# Sequence changes in a nanobody against a NIPSNAP family protein

One aspartate on a helix of the target anchors the site studied here: four binder side chains converge on it, two of them arginines. The target is a NIPSNAP family protein from Actinomycetes, and the binder is a nanobody of 118 residues. Structures and outcomes alike were computed, and no experiment stands behind either.

Target sequence: MSAPDTHPPQLELRRYHAVSGRYEALLDRFEQHTLGLFTRHHMTSLGYWTPENEPDVLVYLLRHDGDPTENWAAFQDDPEWQRVKELTTADGPLTVSIESTFLRETRLNESLPA

Starting binder sequence: QVQLVESGGGLVRPGGSLRLSCAASGSTFNIISMGWYRQAPGKQRELVARITITGSIYYADSVKGRFTISRDNAKNAVYLQMNSLKPEDTAVYYCNAGDLNLDGERYWGQGTQVTVSS

Here is the predicted structure of the unmutated complex.
Amino acid sequence: MSAPDTHPPQLELRRYHAVSGRYEALLDRFEQHTLGLFTRHHMTSLGYWTPENEPDVLVYLLRHDGDPTENWAAFQDDPEWQRVKELTTADGPLTVSIESTFLRETRLNESLPA
Amino acid sequence: QVQLVESGGGLVRPGGSLRLSCAASGSTFNIISMGWYRQAPGKQRELVARITITGSIYYADSVKGRFTISRDNAKNAVYLQMNSLKPEDTAVYYCNAGDLNLDGERYWGQGTQVTVSS
Repeated sequence: MSAPDTHPPQLELRRYHAVSGRYEALLDRFEQHTLGLFTRHHMTSLGYWTPENEPDVLVYLLRHDGDPTENWAAFQDDPEWQRVKELTTADGPLTVSIESTFLRETRLNESLPA
Repeated sequence: QVQLVESGGGLVRPGGSLRLSCAASGSTFNIISMGWYRQAPGKQRELVARITITGSIYYADSVKGRFTISRDNAKNAVYLQMNSLKPEDTAVYYCNAGDLNLDGERYWGQGTQVTVSS
């Protein structure tokens, strides 16, 4: 892994739609494995939520230090992640779909109350 | 879905060269990286080289200075130029592609055999 570039931090909003009946297994994988792997690969979790009317959906916000493309490539090539993915999906996938949206900060963030 | 097709493997003497090619087809617009893994008999599959769509490149220490990865974005293709080949480079080489919108899943080719032997 090369040294991080001097990119401004980038925010990424991700939306996972879990396979019916597998939402808790998805959360378990995050808790037991994925959160630590994010930290290893320069992705800081800012929060995790489920929309009130979509009980099988996990929404979360990441802050990337450095290039998000490199961070994800390194994450996907991590042998620990590959093992975890294989083990947790041995009986089928956990997710139906994943959406990713990169976000720029706006000047409004400077105006937020403390 | 994405399909990956490798070519270019073969038998070569130590010190020789080979060039591997891999083309991706299908729904490729979310691919963020392509690269090569290799697996020798009885050993774990290992990452050899990776190139991202932003141009960042990784090489395993064992191949630095001898192997060069490059890509052709228009063709969704990746190439591995392998020079100064050694017997320990003998393995099946697998093309690999990473996708941003999958659950960490990668696409894999079927593999191409590289054999370095006297």

Binder numbering is sequential along the chain, not an antibody scheme. The central aspartate is target Asp77. In the starting design, binder Arg50 (CDR2) and Arg106 (CDR3) formed salt bridges with it, while framework residues Tyr37 and Leu47 packed against it. Around it, binder Ile32 (CDR1) packed on target Trp72, CDR2 threonines and a serine lay along target Thr69 and Glu70, and CDR3 reached the strands, where binder Asp103 paired with target Arg29. Each candidate below was compared with the baseline, meaning the best design so far.

## Arg50Tyr

Introducing Arg50Tyr was predicted to lower binding to the target by a large margin, and the baseline stayed as it was. Arg50 had paired with target Asp77 and packed on Ala73. Tyrosine is large enough to pack but carries no positive charge, which probably left Asp77 poorly answered. The model gave no reliable placement for the new side chain.

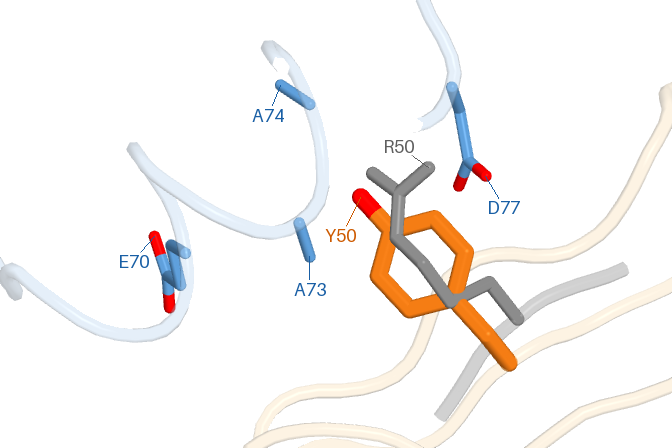
Close-up of Arg50Tyr, with the old side chain in gray, the new one in orange and target residues Glu70, Ala73, Ala74 and Asp77 in blue. Only one of the repeated predictions is pictured each time, with dashes for its possible hydrogen bonds; some don't hold up in repeat predictions, and the text doesn't count them.

## Arg50His + Asp99Tyr + Asp103Gly

In our computational screen, Arg50His + Asp99Tyr + Asp103Gly was predicted to weaken binding greatly, so the baseline was kept. Two salt bridges were at stake: Arg50 with target Asp77, and Asp103 with target Arg29. Histidine is a weaker source of positive charge and glycine has no side chain, so lost charge pairing is a likely cause. Asp99 had offered only a backbone hydrogen bond to target Gln76. The new contacts could not be read with confidence, and the three changes cannot be separated.

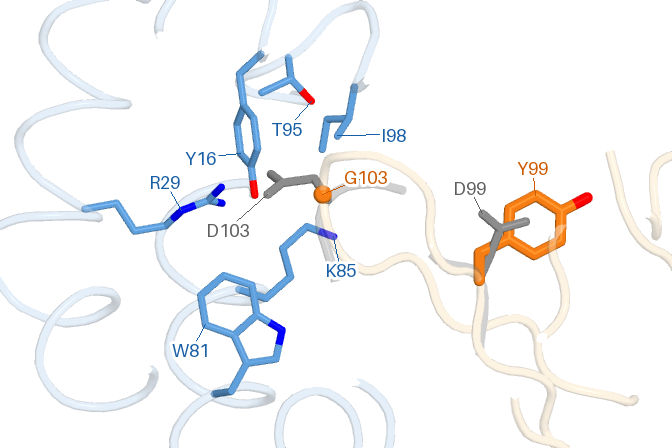
Close-up of Asp103Gly and Asp99Tyr laid onto the earlier design's pose, with target residues including Arg29, Lys85 and Ile98.

## Arg50Lys + Leu100Met + Gly104Asn

With Arg50Lys + Leu100Met + Gly104Asn, target binding was predicted to diminish sharply, and the baseline was retained. Lysine preserved the positive charge facing target Asp77, so charge alone does not account for the result. Leu100 had packed on target Trp72 and Ser100, and Gly104 had lain at the margin of Gln76, Trp81 and Lys85. With no dependable pose for the candidate, the contacts do not show which change did the harm.

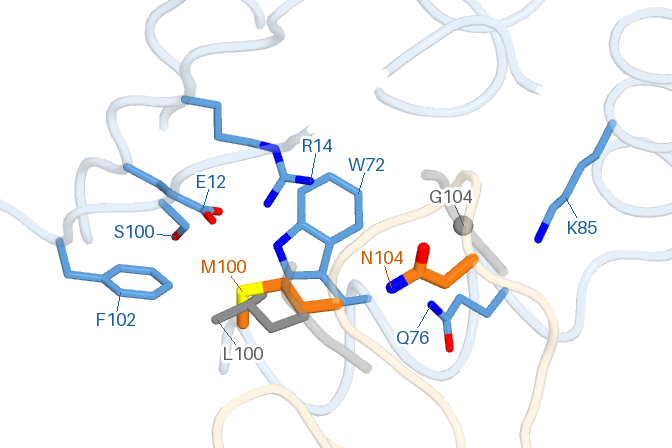
Close-up of Leu100Met and Gly104Asn, with target residues including Arg14, Trp72, Gln76 and Ser100.

## Ile53Thr

It seems from the predictions that the Ile53Thr variant would bind the target more strongly than the running best, and it became the new baseline. This CDR2 residue made only marginal contact with target Thr69 both before and after the change. The contacts therefore explain little, although a smaller, more polar side chain may suit a position that is not buried against the target.

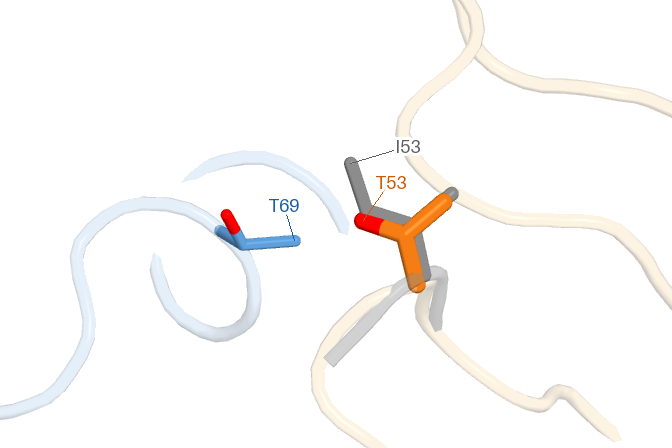
Close-up of Ile53Thr beside target residue Thr69.

## Thr53Tyr

Thr53Tyr, a change at the same CDR2 position, was predicted to be destabilizing for binding, and threonine was kept. Tyrosine did pack on target Thr69, where threonine had scarcely reached. The added contact did not bring a better prediction, and the listed contacts do not say why.

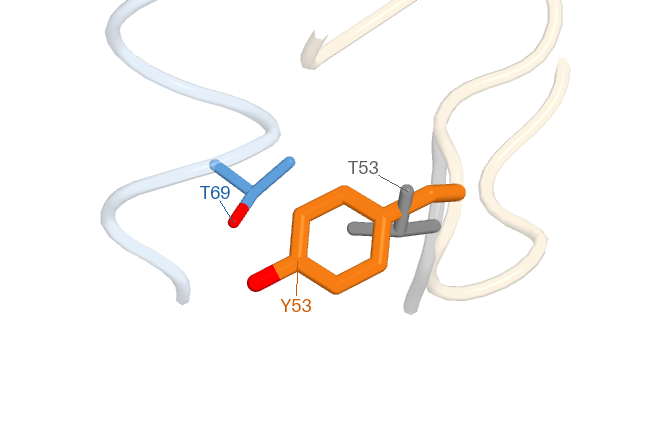
Close-up of Thr53Tyr beside target residue Thr69.

## Phe29Ser + Asp99Phe + Arg106Lys

Binding with Phe29Ser + Asp99Phe + Arg106Lys was predicted to improve, and all three changes were carried forward. Residue 29 (CDR1) had no steady target contact in either form. Residue 99 kept its backbone hydrogen bond to target Gln76, and Lys106 kept the salt bridge with Asp77, as expected when one positive side chain replaces another. Elsewhere in CDR3, binder Asp103 gained a salt bridge with target Lys85, and the backbone of Gly104 gained a hydrogen bond to Trp81. These gains may underlie the result, but it cannot be divided among the changes.

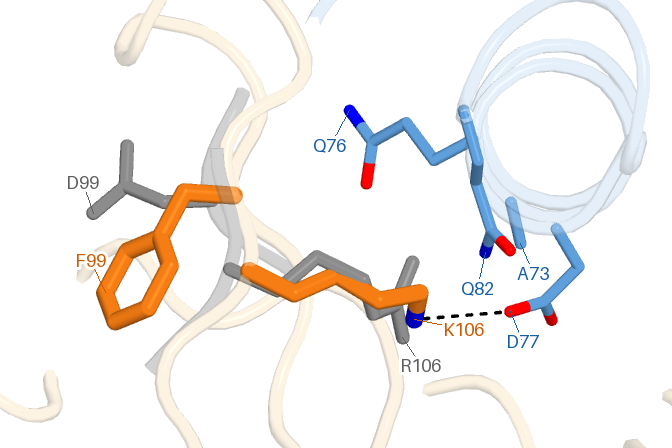
Close-up of Arg106Lys and Asp99Phe, with target residues Ala73, Gln76, Asp77 and Gln82.

## Thr28Ile + Ile31Leu + Glu105Gln

Introducing Thr28Ile + Ile31Leu + Glu105Gln was predicted to raise binding to the target, and the set joined the baseline. The two CDR1 positions, 28 and 31, had no steady target contact before or after. In CDR3, Glu105 exchanged a salt bridge with target Lys85 for packing by Gln105. Asp103 still paired with that lysine, which may be why the charge at 105 could be spared. Binder Ile32 also began to pack on target Thr69. No single change can be credited.

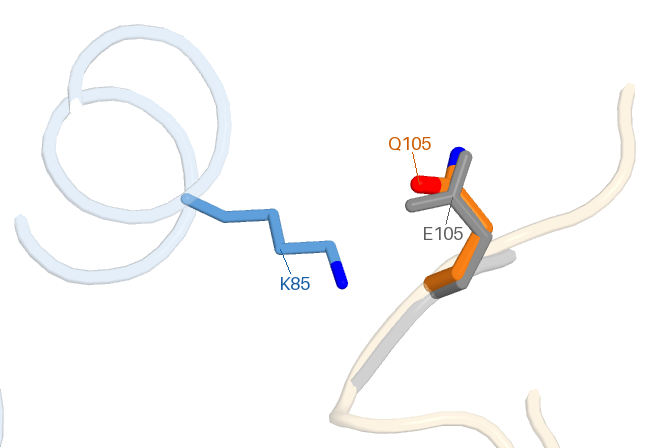
Close-up of Glu105Gln beside target residue Lys85.

## Lys106Gln

In our computational screen, Lys106Gln was predicted to weaken binding, so lysine stayed. Gln106 formed hydrogen bonds to target Asp77 and Gln82 and packed on Gln76, but the salt bridge with Asp77 was gone. Because this change stood alone, it suggests that a positive charge beside Asp77 was worth more than the additional neutral contacts.

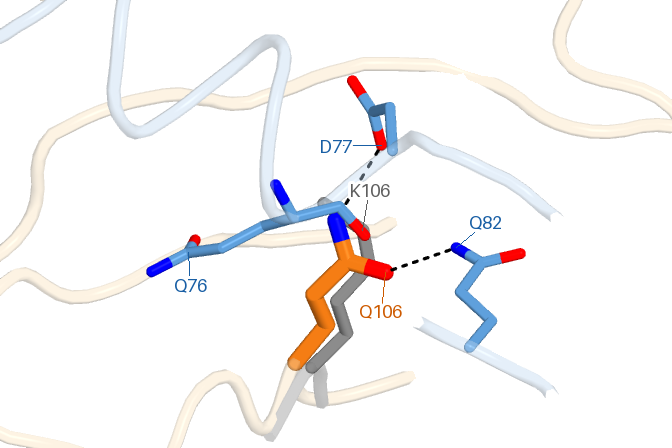
Close-up of Lys106Gln, with target residues Gln76, Asp77 and Gln82.

## Phe99Gln

With Phe99Gln, target binding was predicted to diminish, and phenylalanine was kept. The backbone hydrogen bond from residue 99 to target Gln76 survived, so the difference lay elsewhere. Three packing contacts disappeared: Ile32 on target Thr69, Asn101 on Ile98 and Gln105 on Lys85. The large hydrophobic side chain may have helped hold the binder's loops in place, an indirect role.

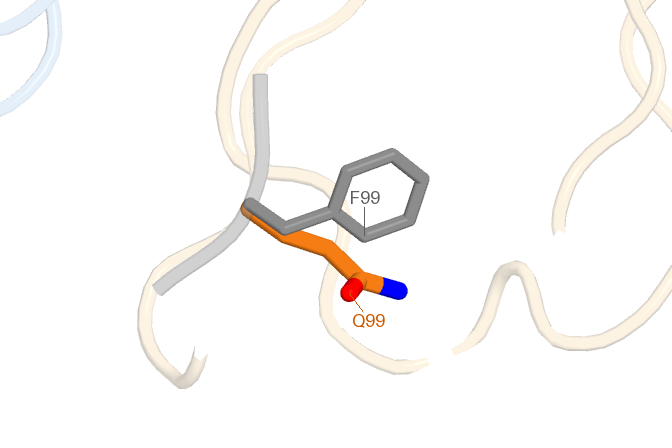
Close-up of Phe99Gln, where no target residue is close enough to be drawn.

## Thr52His + Ser56Gly + Asp103Trp

It seems from the predictions that the Thr52His + Ser56Gly + Asp103Trp variant would bind the target much less strongly than the running best, which remained in place. In that baseline, Thr52 packed on target Thr69, Ser56 on Glu70, and Asp103 bridged Arg29 and Lys85. Tryptophan cannot supply the negative charge those two basic residues had met, a plausible contributor. The candidate's own pose was too uncertain to interpret, and the shares of the three changes are unknown.

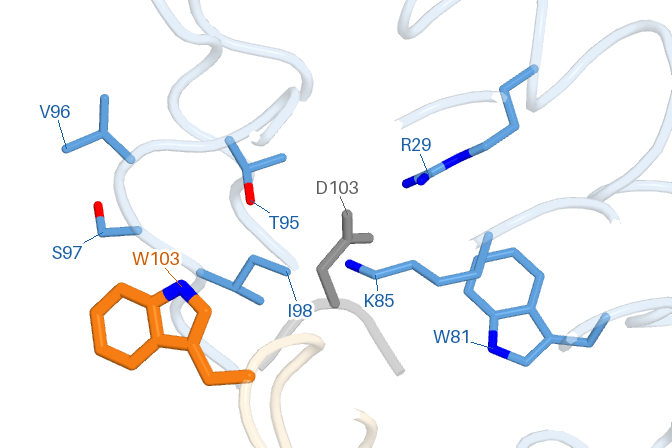
Close-up of Asp103Trp laid onto the earlier design's pose, with target residues including Arg29, Trp81, Lys85 and Ile98.

## Arg50Met + Asp103Thr + Lys106Leu

Arg50Met + Asp103Thr + Lys106Leu was predicted to be strongly destabilizing for binding, and none of it was kept. By this stage, baseline Arg50 paired with target Glu70 as well as Asp77. The candidate replaced three charged side chains with neutral ones, removing partners for Glu70, Asp77, Arg29 and Lys85 together. That loss probably explains much of the fall, though no trustworthy pose was available and the changes were not tested separately.

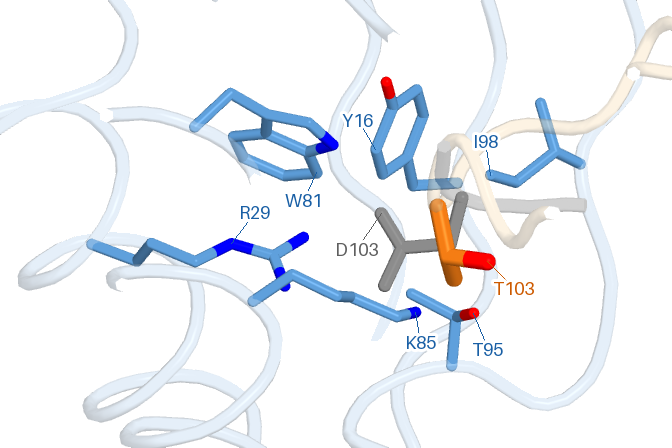
Close-up of Asp103Thr laid onto the earlier design's pose, with target residues including Arg29, Lys85, Thr95 and Ile98.

## Gly98His + Asn101Val + Leu102Asp

Binding with Gly98His + Asn101Val + Leu102Asp was predicted to worsen greatly, and the baseline held. His98 gained hydrogen bonds and packing at target Gln76 and Asp77, and Val101 packed on Ile98, Glu99 and Ser100. Asp102 found no steady partner. Meanwhile, Asp103 lost its salt bridge with target Lys85, and Arg50 lost the one with Glu70. The new local contacts apparently did not repay those lost charge pairs.

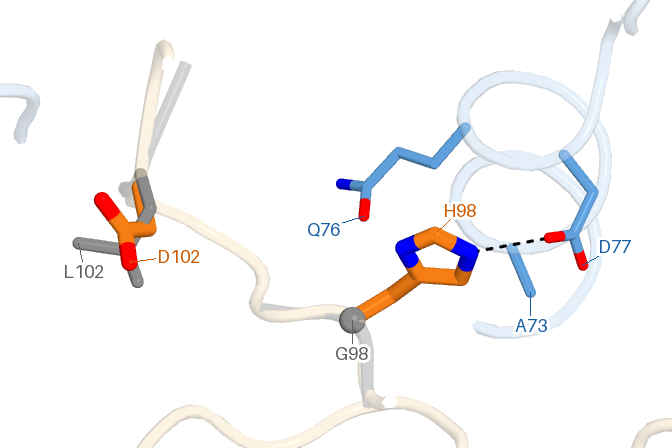
Close-up of Gly98His and Leu102Asp, with target residues Ala73, Gln76 and Asp77.

## Arg50Leu + Ser56Gly + Asn101Leu

Introducing Arg50Leu + Ser56Gly + Asn101Leu was predicted to lower binding to the target by a wide margin, leaving the baseline untouched. Leu50 still packed on target Asp77 but could not form salt bridges with it or Glu70. Gly56 made a backbone hydrogen bond to Glu70, and Leu101 broadened its packing around Ile98. The missing positive charge is the likeliest weakness, although the trio was tested only together.

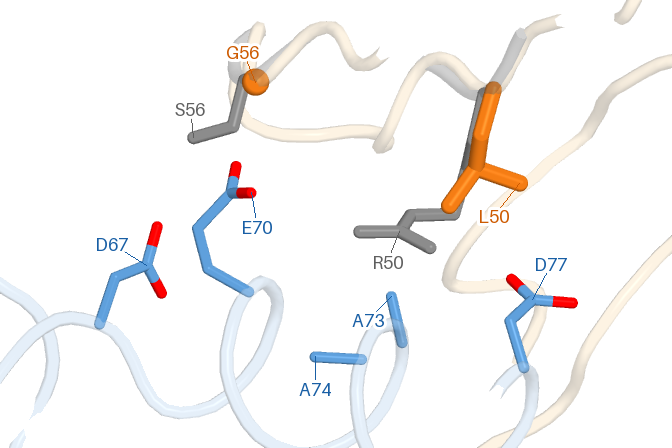
Close-up of Arg50Leu and Ser56Gly, with target residues including Glu70, Ala73 and Asp77.

## Ile32Leu + Thr52Ile + Asp103Ser

In our computational screen, Ile32Leu + Thr52Ile + Asp103Ser was predicted to weaken binding severely, so the baseline stood. Leu32 and Ile52 both extended their packing to target Ala73. Ser103, however, kept only marginal contacts and no salt bridge with Arg29 or Lys85. Losing that negative charge may have outweighed the extra hydrophobic contact, but the changes were not isolated.

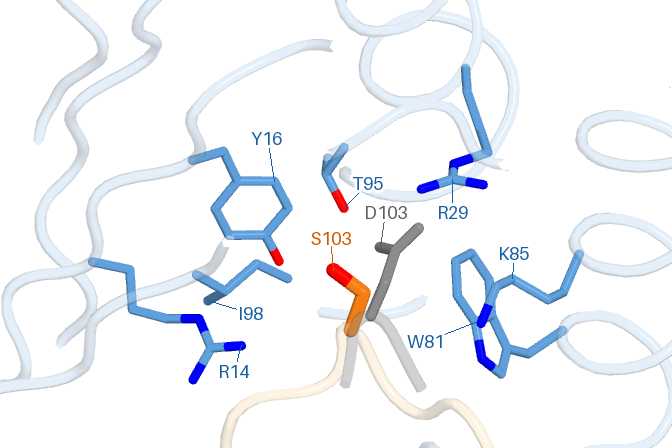
Close-up of Asp103Ser, with target residues including Arg29, Trp81, Lys85 and Ile98.

## Arg50Leu + Thr53Gly + Thr54Met

With Arg50Leu + Thr53Gly + Thr54Met, target binding was predicted to diminish markedly, and the baseline was preserved. Arg50 had paired with target Glu70 and Asp77, while Thr54 had hydrogen-bonded to Asp67. Leucine and methionine are poor replacements for a charged and a polar side chain, a probable reason for the drop. No firm pose emerged to show what replaced those contacts.

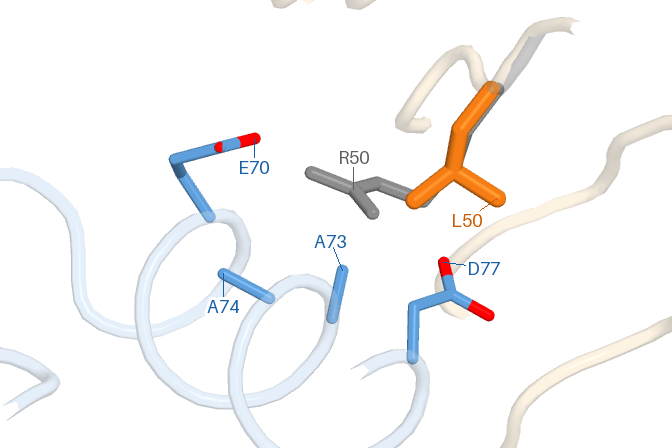
Close-up of Arg50Leu laid onto the earlier design's pose, with target residues Glu70, Ala73, Ala74 and Asp77.

## Asn101Gly + Asp103Gly + Gln105Phe

It seems from the predictions that the Asn101Gly + Asp103Gly + Gln105Phe variant would bind the target far less strongly than the running best, which was left unchanged. Gly103 kept the backbone hydrogen bond to target Lys85 but lost the salt bridges with Arg29 and Lys85. Gly101 barely reached Ile98, whereas Phe105 still packed on Lys85. The lost side-chain charge is a reasonable explanation, but not an isolated one.

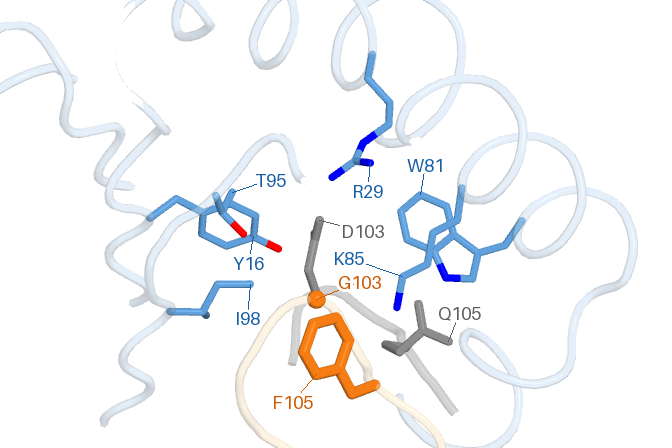
Close-up of Asp103Gly and Gln105Phe, with target residues including Arg29, Lys85 and Ile98.

## Final design

The overall best design was the baseline reached with Thr28Ile + Ile31Leu + Glu105Gln, which also carried Ile53Thr, Phe29Ser, Asp99Phe and Arg106Lys. It was predicted to bind far better than the starting design, through a confidently modelled interface.

Final binder sequence: QVQLVESGGGLVRPGGSLRLSCAASGSISNLISMGWYRQAPGKQRELVARITTTGSIYYADSVKGRFTISRDNAKNAVYLQMNSLKPEDTAVYYCNAGFLNLDGQKYWGQGTQVTVSS

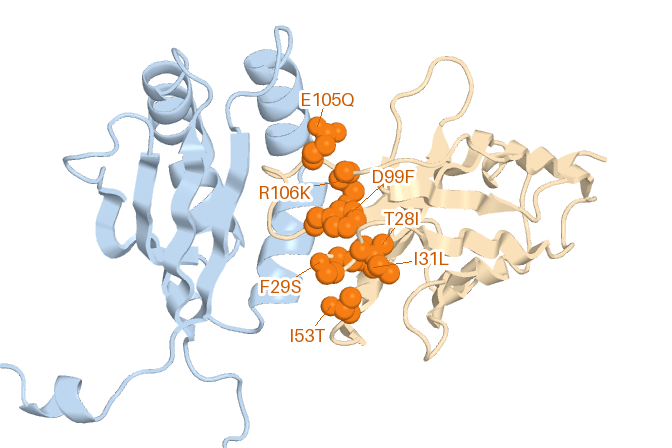
The whole final complex, with the target in pale blue, the binder in pale orange and the side chains that differ from the start as orange spheres.

## What this target wants from a binder

The predictions favored charge pairing at both ends of the site. Position 50 appeared to need arginine, facing target Asp77 and Glu70: the lone tyrosine change fared far worse, as did every set that replaced this arginine, including one with lysine. Position 106 favored a positive side chain against Asp77. Lysine served there, and glutamine alone was worse despite its hydrogen bonds.

Position 103 appeared to need aspartate to meet target Arg29 and Lys85. Glycine, serine, threonine and tryptophan all appeared in far weaker candidates, though always alongside other changes. At position 99, phenylalanine was favored over glutamine, apparently through indirect support, while position 53 favored threonine over both isoleucine and tyrosine.

Ile32, Thr52, Thr54, Ser56, Leu100 and Asn101 completed the predicted interface with packing and hydrogen bonds. Their replacements were tested only in combinations, so keeping them is the cautious choice, not a proven need. The predictions advise against trading salt bridges for neutral contacts, and against judging a change by the number of new contacts alone.